# An antibody meets a mixed patch of charge and grease

How do you bind a surface where acids, bases and hydrophobic side chains sit side by side? Covering a leucine releases ordered water, but covering a charge strips away its hydration, a cost that a well-placed partner must repay. That is our problem with a KTSC domain-containing protein from Roseobacteraceae.

Here is the target: MIDIKIIESPLSQSVTVEGHRFNIQIYRGQETSWTLEIVNSNGTSFVWDELFQTGKDALRAALADFKNSQLKIF

And here is our starting antibody Fv: VH: QVQLVQSGAEVKKPGASVKVSCKGSGYTLINDVIHWVRQAPGQRLEWIGEITPADGEIYYNQKFKGRVTLTVDISASTAYMELSSLRSEDTAVYYCARTPLFSPTGDLLLVWGQGTLVTVSS VL: DVVMTQSPLSLPVTPGEPASISCRSSQSLQNSRGNNFLNWYLQKPGQSPQLLIYGASNRASGVPDRFSGSGSGTDFTLKISRVEAEDVGVYYCMQYRQRPYTFGQGTKVEIK

Predicted complex (target, then binder):
């Protein structure tokens, strides 16, 4: 386990989409790009396999997924 | 409803600088990404850069080689773009545009200012 | 930079007829989840651009349902099912998959 401080984006947030609660978690290491993770109301985690140049790119990817995908995947 | 009101037209000589303002009417800019886009006569739209007040991120199109500076004065609800070392090919209409940061729809460049004509001539 | 190429560059139309505009990117605009980062804008004469379609296929608020967007990856299409006089202007596609964000050349739609 690497002892590196995780930097949380101020853009991390909870959202409600069609009656379902999701936590959008955007974080990085000190020298990494941003990781996007979505946690559903059951605690199941979905982590994107790509990293994002900016916190807002990560947020946009999450919102695009909520808009264009069936929410059952989360 | 939400409007972006830009400063007036400017005429500049080559080598000068210009600072264009973009004021958000009736709201604060803290929850936006503010973009700057220009359109030279007869040319396509060109993205200059963006500033995100909520997390402090600023990104520039490298074409401008450090000539552009984006800032925001939250208390005045005003964004600024300063372009230095002006050249004749910088003659264009300069637009600000906003993207709501926390919109569930993710609309990019949703609201545009009216544009500011900057003319660079000797 | 991602190069965006529109066709046609000029599109004279008869009112009531359909119109179709193509946009092609030099790189895929699709992420690993299948979402496409492509928007369409209309710039009416003497006005600032306005958002029509975001994410390839989603109409912006207030945009009439005669406008629709489709496509994925590198090939995208904007369709107007029945052109009206108020639809004249220059249509632009824009990619926001990667910085710098880039626009197509524009397609001028005019009544013939």

Numbering runs sequentially along each chain. Every structure and every effect on binding comes from computation, with no experiment behind it. Each round mutates the best design so far, which we call the parent.

## The leucine patch and the light-chain rim

Round 1 begins in CDR-H3. With heavy-chain L101I, the binder is expected to bind about as tightly as before. Both isomers rest against target L11, so this contact seems indifferent to branching. Light-chain F37 also meets target R60, but we keep the parent.

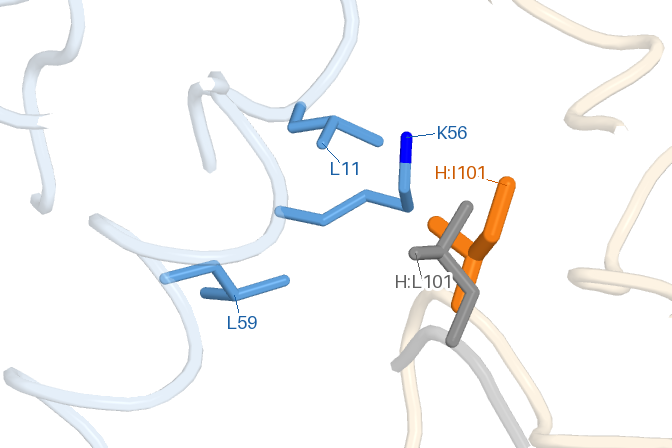
Heavy-chain L101I beside target L11, K56 and L59, with the old side chain gray, the new one orange and the target residues blue. Only one of the repeated predictions is pictured each time, with dashes for its possible hydrogen bonds; the description keeps to bonds found in a majority of the models.

Round 2 is light-chain N31D, and honestly, the prediction looks like a wash. This CDR-L1 asparagine only grazes target W48, E50 and A61. Aspartate puts a negative charge near target E50, while light-chain S32 gains a hydrogen bond to that glutamate. The effects may cancel, and the parent stays.

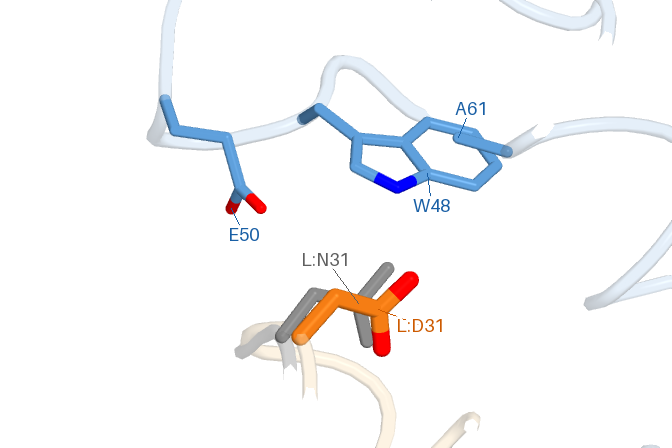
Light-chain N31D with target W48, E50 and A61.

After heavy-chain F102L in round 3, the binder is predicted to hold the target more loosely than the parent does. The CDR-H3 ring lies against target L11, Q13 and L59. Leucine cannot be placed reliably, so lost aromatic coverage is only a plausible explanation. We keep phenylalanine.

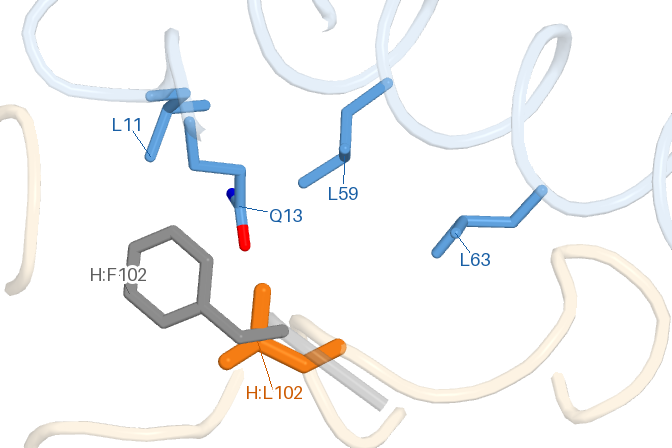
Heavy-chain F102L with target L11, Q13, L59 and L63.

Round 4, light-chain Y54H, gives predicted affinity on a par with the parent. Either ring at this framework position merely brushes target K67, so there seems little to gain or lose. Tyrosine stays.

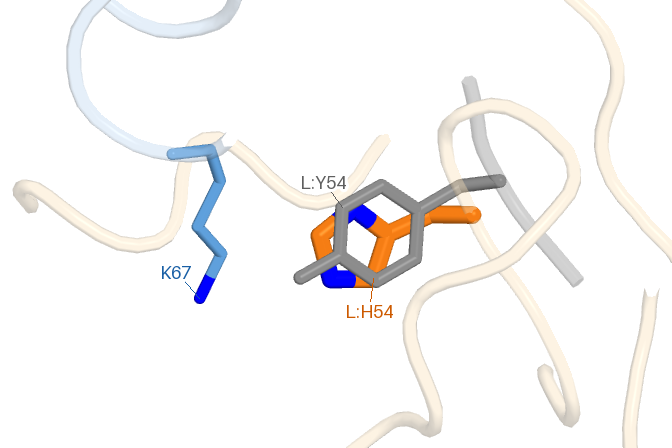
Light-chain Y54H near target K67.

## Along the target's helix

In round 5, predicted binding with heavy-chain L108Y holds steady. Tyrosine sits against target R60, as the CDR-H3 leucine does. That arginine also picks up packing from light-chain F37 and a hydrogen bond from the backbone of light-chain Y96. These extra contacts bring no clear benefit, so the parent stands.

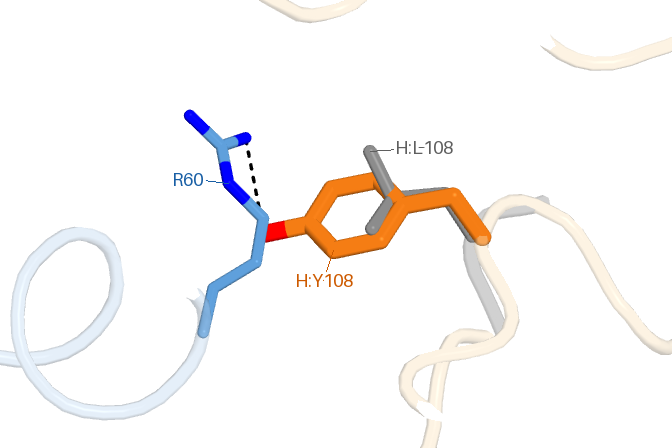
Heavy-chain L108Y beside target R60.

Round 6 brings heavy-chain T99E, which is strongly beneficial for modelled binding. This CDR-H3 threonine hardly reaches target R60, whereas glutamate forms salt bridges with both target K56 and R60. Light-chain F37 also settles against the arginine, while the lysine loses its hydrogen bond to heavy-chain T52 and its salt bridge to heavy-chain E57. An acid within reach of both bases apparently outweighs those losses. This becomes the parent.

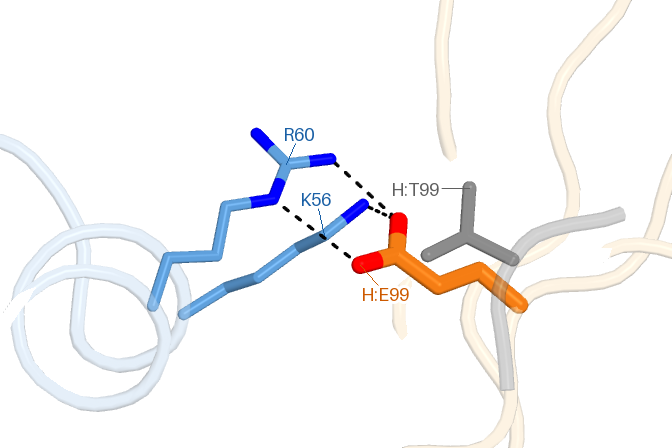
Heavy-chain T99E with target K56 and R60.

With heavy-chain G106L in round 7, we expect much the same affinity. The CDR-H3 glycine has no stable target contact, and leucine reaches target L63. Perhaps replacing a flexible glycine costs what the packing earns. We leave the parent alone.

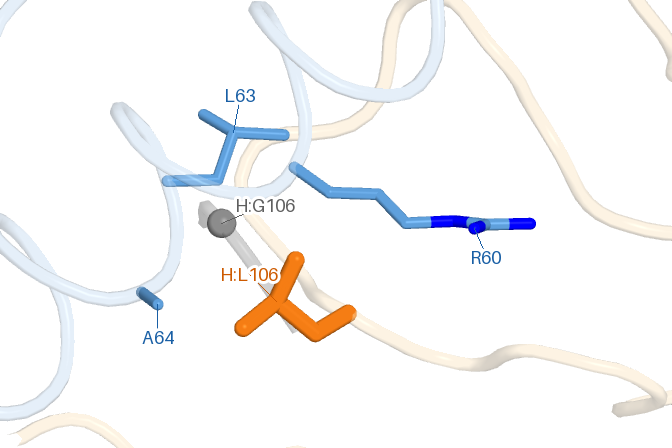
Heavy-chain G106L near target R60, L63 and A64, with the old binder overlaid on the new pose.

Round 8 is heavy-chain E50M, and frankly, the prediction looks like a step backward. This CDR-H2 glutamate pairs with target K56, while methionine finds no lasting partner. New contacts appear elsewhere, from heavy-chain Y59 and P100 to target Q53 and K56, and from light-chain R33 to target I73. They seem unable to replace the salt bridge, so glutamate stays.

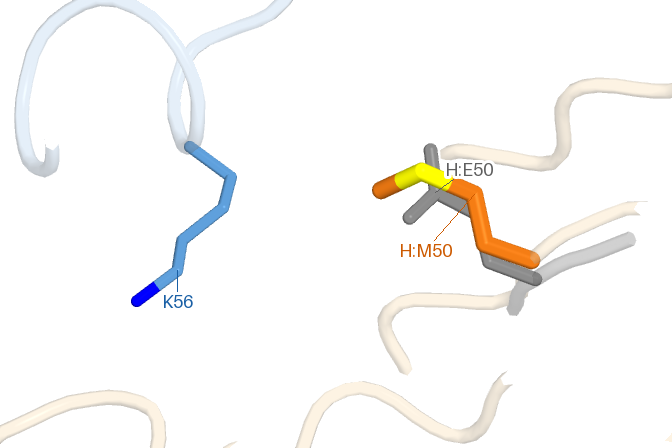
Heavy-chain E50M beside target K56.

## The first CDR of each chain

After light-chain N31M in round 9, the modelled grip is about as tight as the parent's. Methionine replaces glancing contacts with packing against target E50 and F52, and the backbone of light-chain S32 hydrogen-bonds to that glutamate. Neither an acid nor a hydrophobe makes a clear difference here, and we keep asparagine.

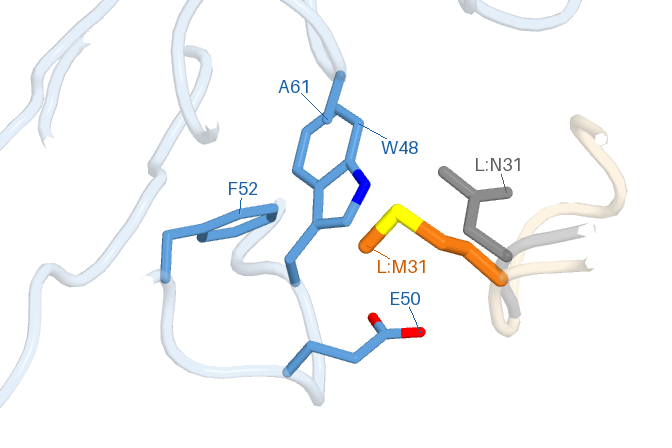
Light-chain N31M with target W48, E50, F52 and A61.

Round 10, heavy-chain V33A, gives a gain in predicted affinity. Both side chains touch target K56 from CDR-H1, so look at the surroundings. Heavy-chain L101 gains a backbone hydrogen bond to target Q13 and packing against target L59, while heavy-chain Y59 lets go of target Q53. The smaller residue may let CDR-H3 settle closer. Our parent now carries heavy-chain V33A+T99E.

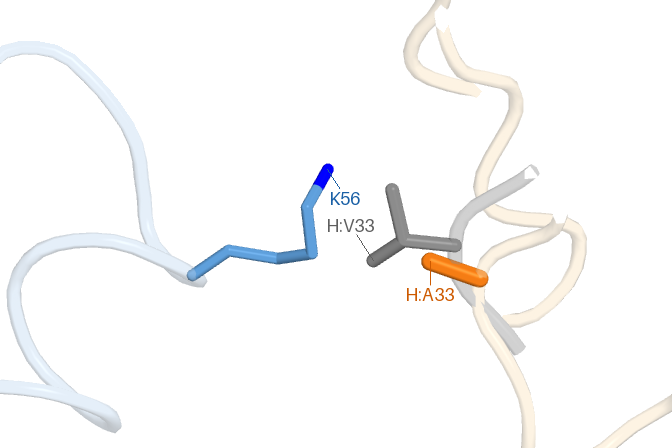
Heavy-chain V33A beside target K56.

In round 11, computed binding with light-chain S32R stays level. Serine already hydrogen-bonds to target E50, and arginine substitutes a salt bridge and some packing. Desolvating and ordering that long side chain may consume the benefit, so serine remains.

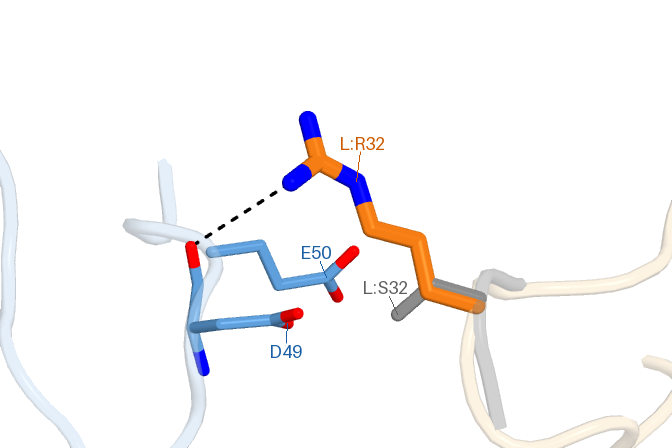
Light-chain S32R with target D49 and E50.

## The H3 and H2 loops

For predicted binding, round 12's heavy-chain S103T is inconsequential. Serine skims target Q13 and L63, and threonine skims target Q13 and V15. The added methyl seems to find little to hold, and the parent is unchanged.

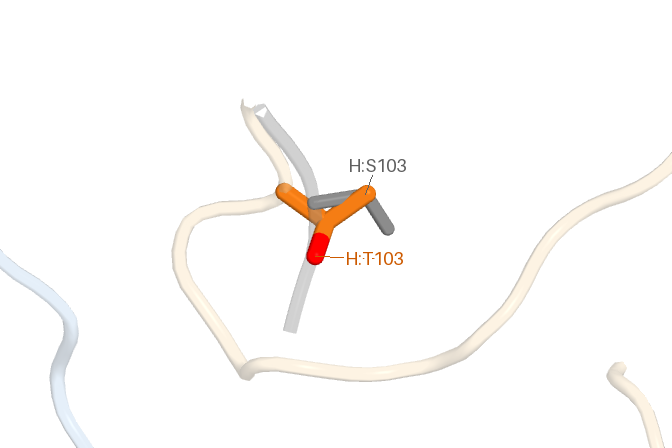
Heavy-chain S103T, with no target residue near enough to be drawn.

With heavy-chain E50Q in round 13, the binder is expected to bind less tightly. In this parent, the glutamate bridges both target K56 and R60, while glutamine holds neither. Heavy-chain L101 loses its contacts with target Q13 and L59. The backbones of heavy-chain P100 and L101 now hydrogen-bond to target K56, and light-chain R99 no longer sits close to that like charge, yet this is not enough. Since glutamine nearly matches glutamate's shape, and methionine also falls short, charge is probably what matters. We keep the acid.

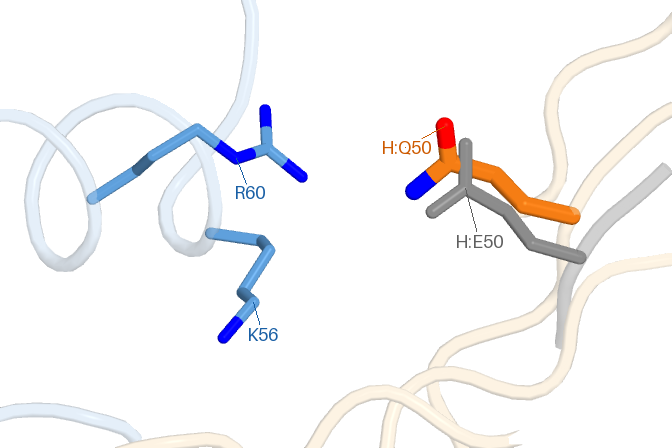
Heavy-chain E50Q with target K56 and R60.

Round 14 is heavy-chain P104T, and honestly, the model calls it a draw. Proline lies at the fringe of target L63, and threonine adds only a faint touch on target V15. Neither appears to contribute much, and proline stays.

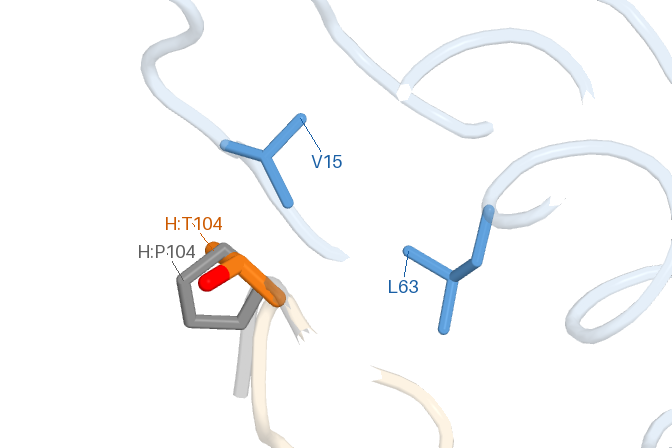
Heavy-chain P104T near target V15 and L63.

## The light chain around target D65 and K67

After light-chain R33L in round 15, the predicted hold is looser than the parent's. This CDR-L1 arginine lies against target F46 and W48, forms a salt bridge with target D65, and hydrogen-bonds through its backbone to target Q70. Leucine retains only the tryptophan contact. Light-chain N35 also loses its hydrogen bond to target D65, and light-chain F37 leaves target R60. Reach and charge may both matter, though one mutation cannot separate them. Arginine stays.

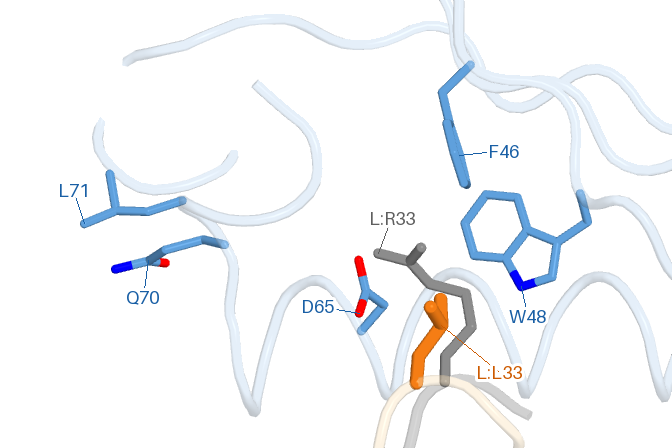
Light-chain R33L with target F46, W48, D65, Q70 and L71.

Round 16, light-chain N58Y, leaves predicted affinity about even. Both residues lean on target K67 from CDR-L2, and the larger ring finds no new partner. We retain the parent.

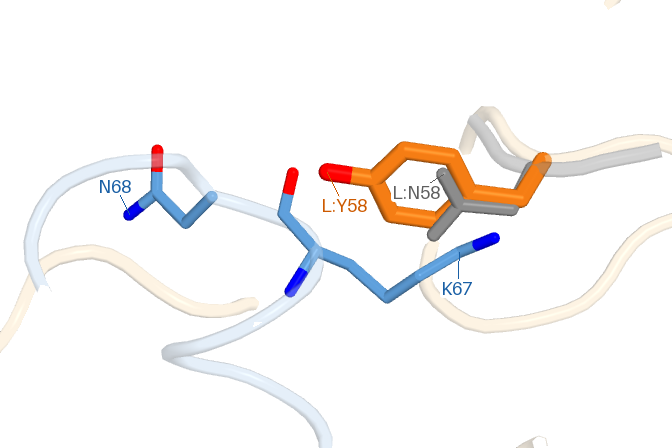
Light-chain N58Y with target K67 and N68.

## The whole interface

The best design is heavy-chain V33A+T99E. It is predicted to bind far better than the start, with moderate confidence in the modelled interface.

Here is its sequence: VH: QVQLVQSGAEVKKPGASVKVSCKGSGYTLINDAIHWVRQAPGQRLEWIGEITPADGEIYYNQKFKGRVTLTVDISASTAYMELSSLRSEDTAVYYCAREPLFSPTGDLLLVWGQGTLVTVSS VL: DVVMTQSPLSLPVTPGEPASISCRSSQSLQNSRGNNFLNWYLQKPGQSPQLLIYGASNRASGVPDRFSGSGSGTDFTLKISRVEAEDVGVYYCMQYRQRPYTFGQGTKVEIK

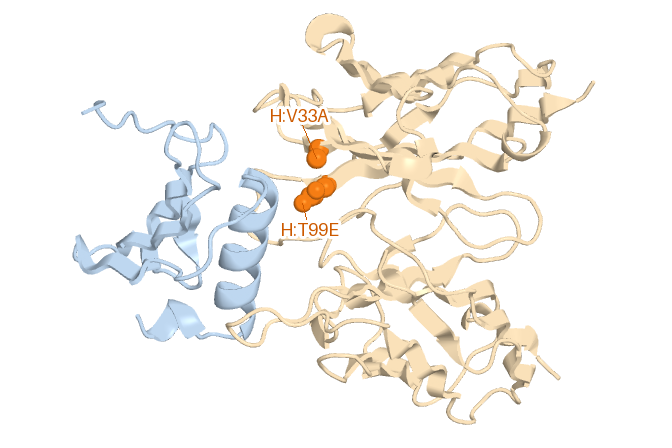
The final complex, with the target pale blue, the binder pale orange and the side chains changed by heavy-chain V33A+T99E as orange spheres.

So what does this target want? Above all, the predictions favor acids facing target K56 and R60, supplied by glutamates at heavy-chain 50 and 99. Beside them, at heavy-chain 33, they prefer a small alanine to valine.

Around target L11, Q13 and L59, they favor hydrophobic coverage: phenylalanine at heavy-chain 102 and an aliphatic residue at heavy-chain 101, where leucine and isoleucine perform alike in the starting design. Against target F46, W48 and D65, they favor the long, positive arginine at light-chain 33.

The predictions argue against neutralizing heavy-chain E50, or trading heavy-chain F102 or light-chain R33 for leucine. They give little reward for extra bulk or charge around the rim, and favor a binder that pairs the helix's charges while keeping the neighboring hydrophobic patches covered.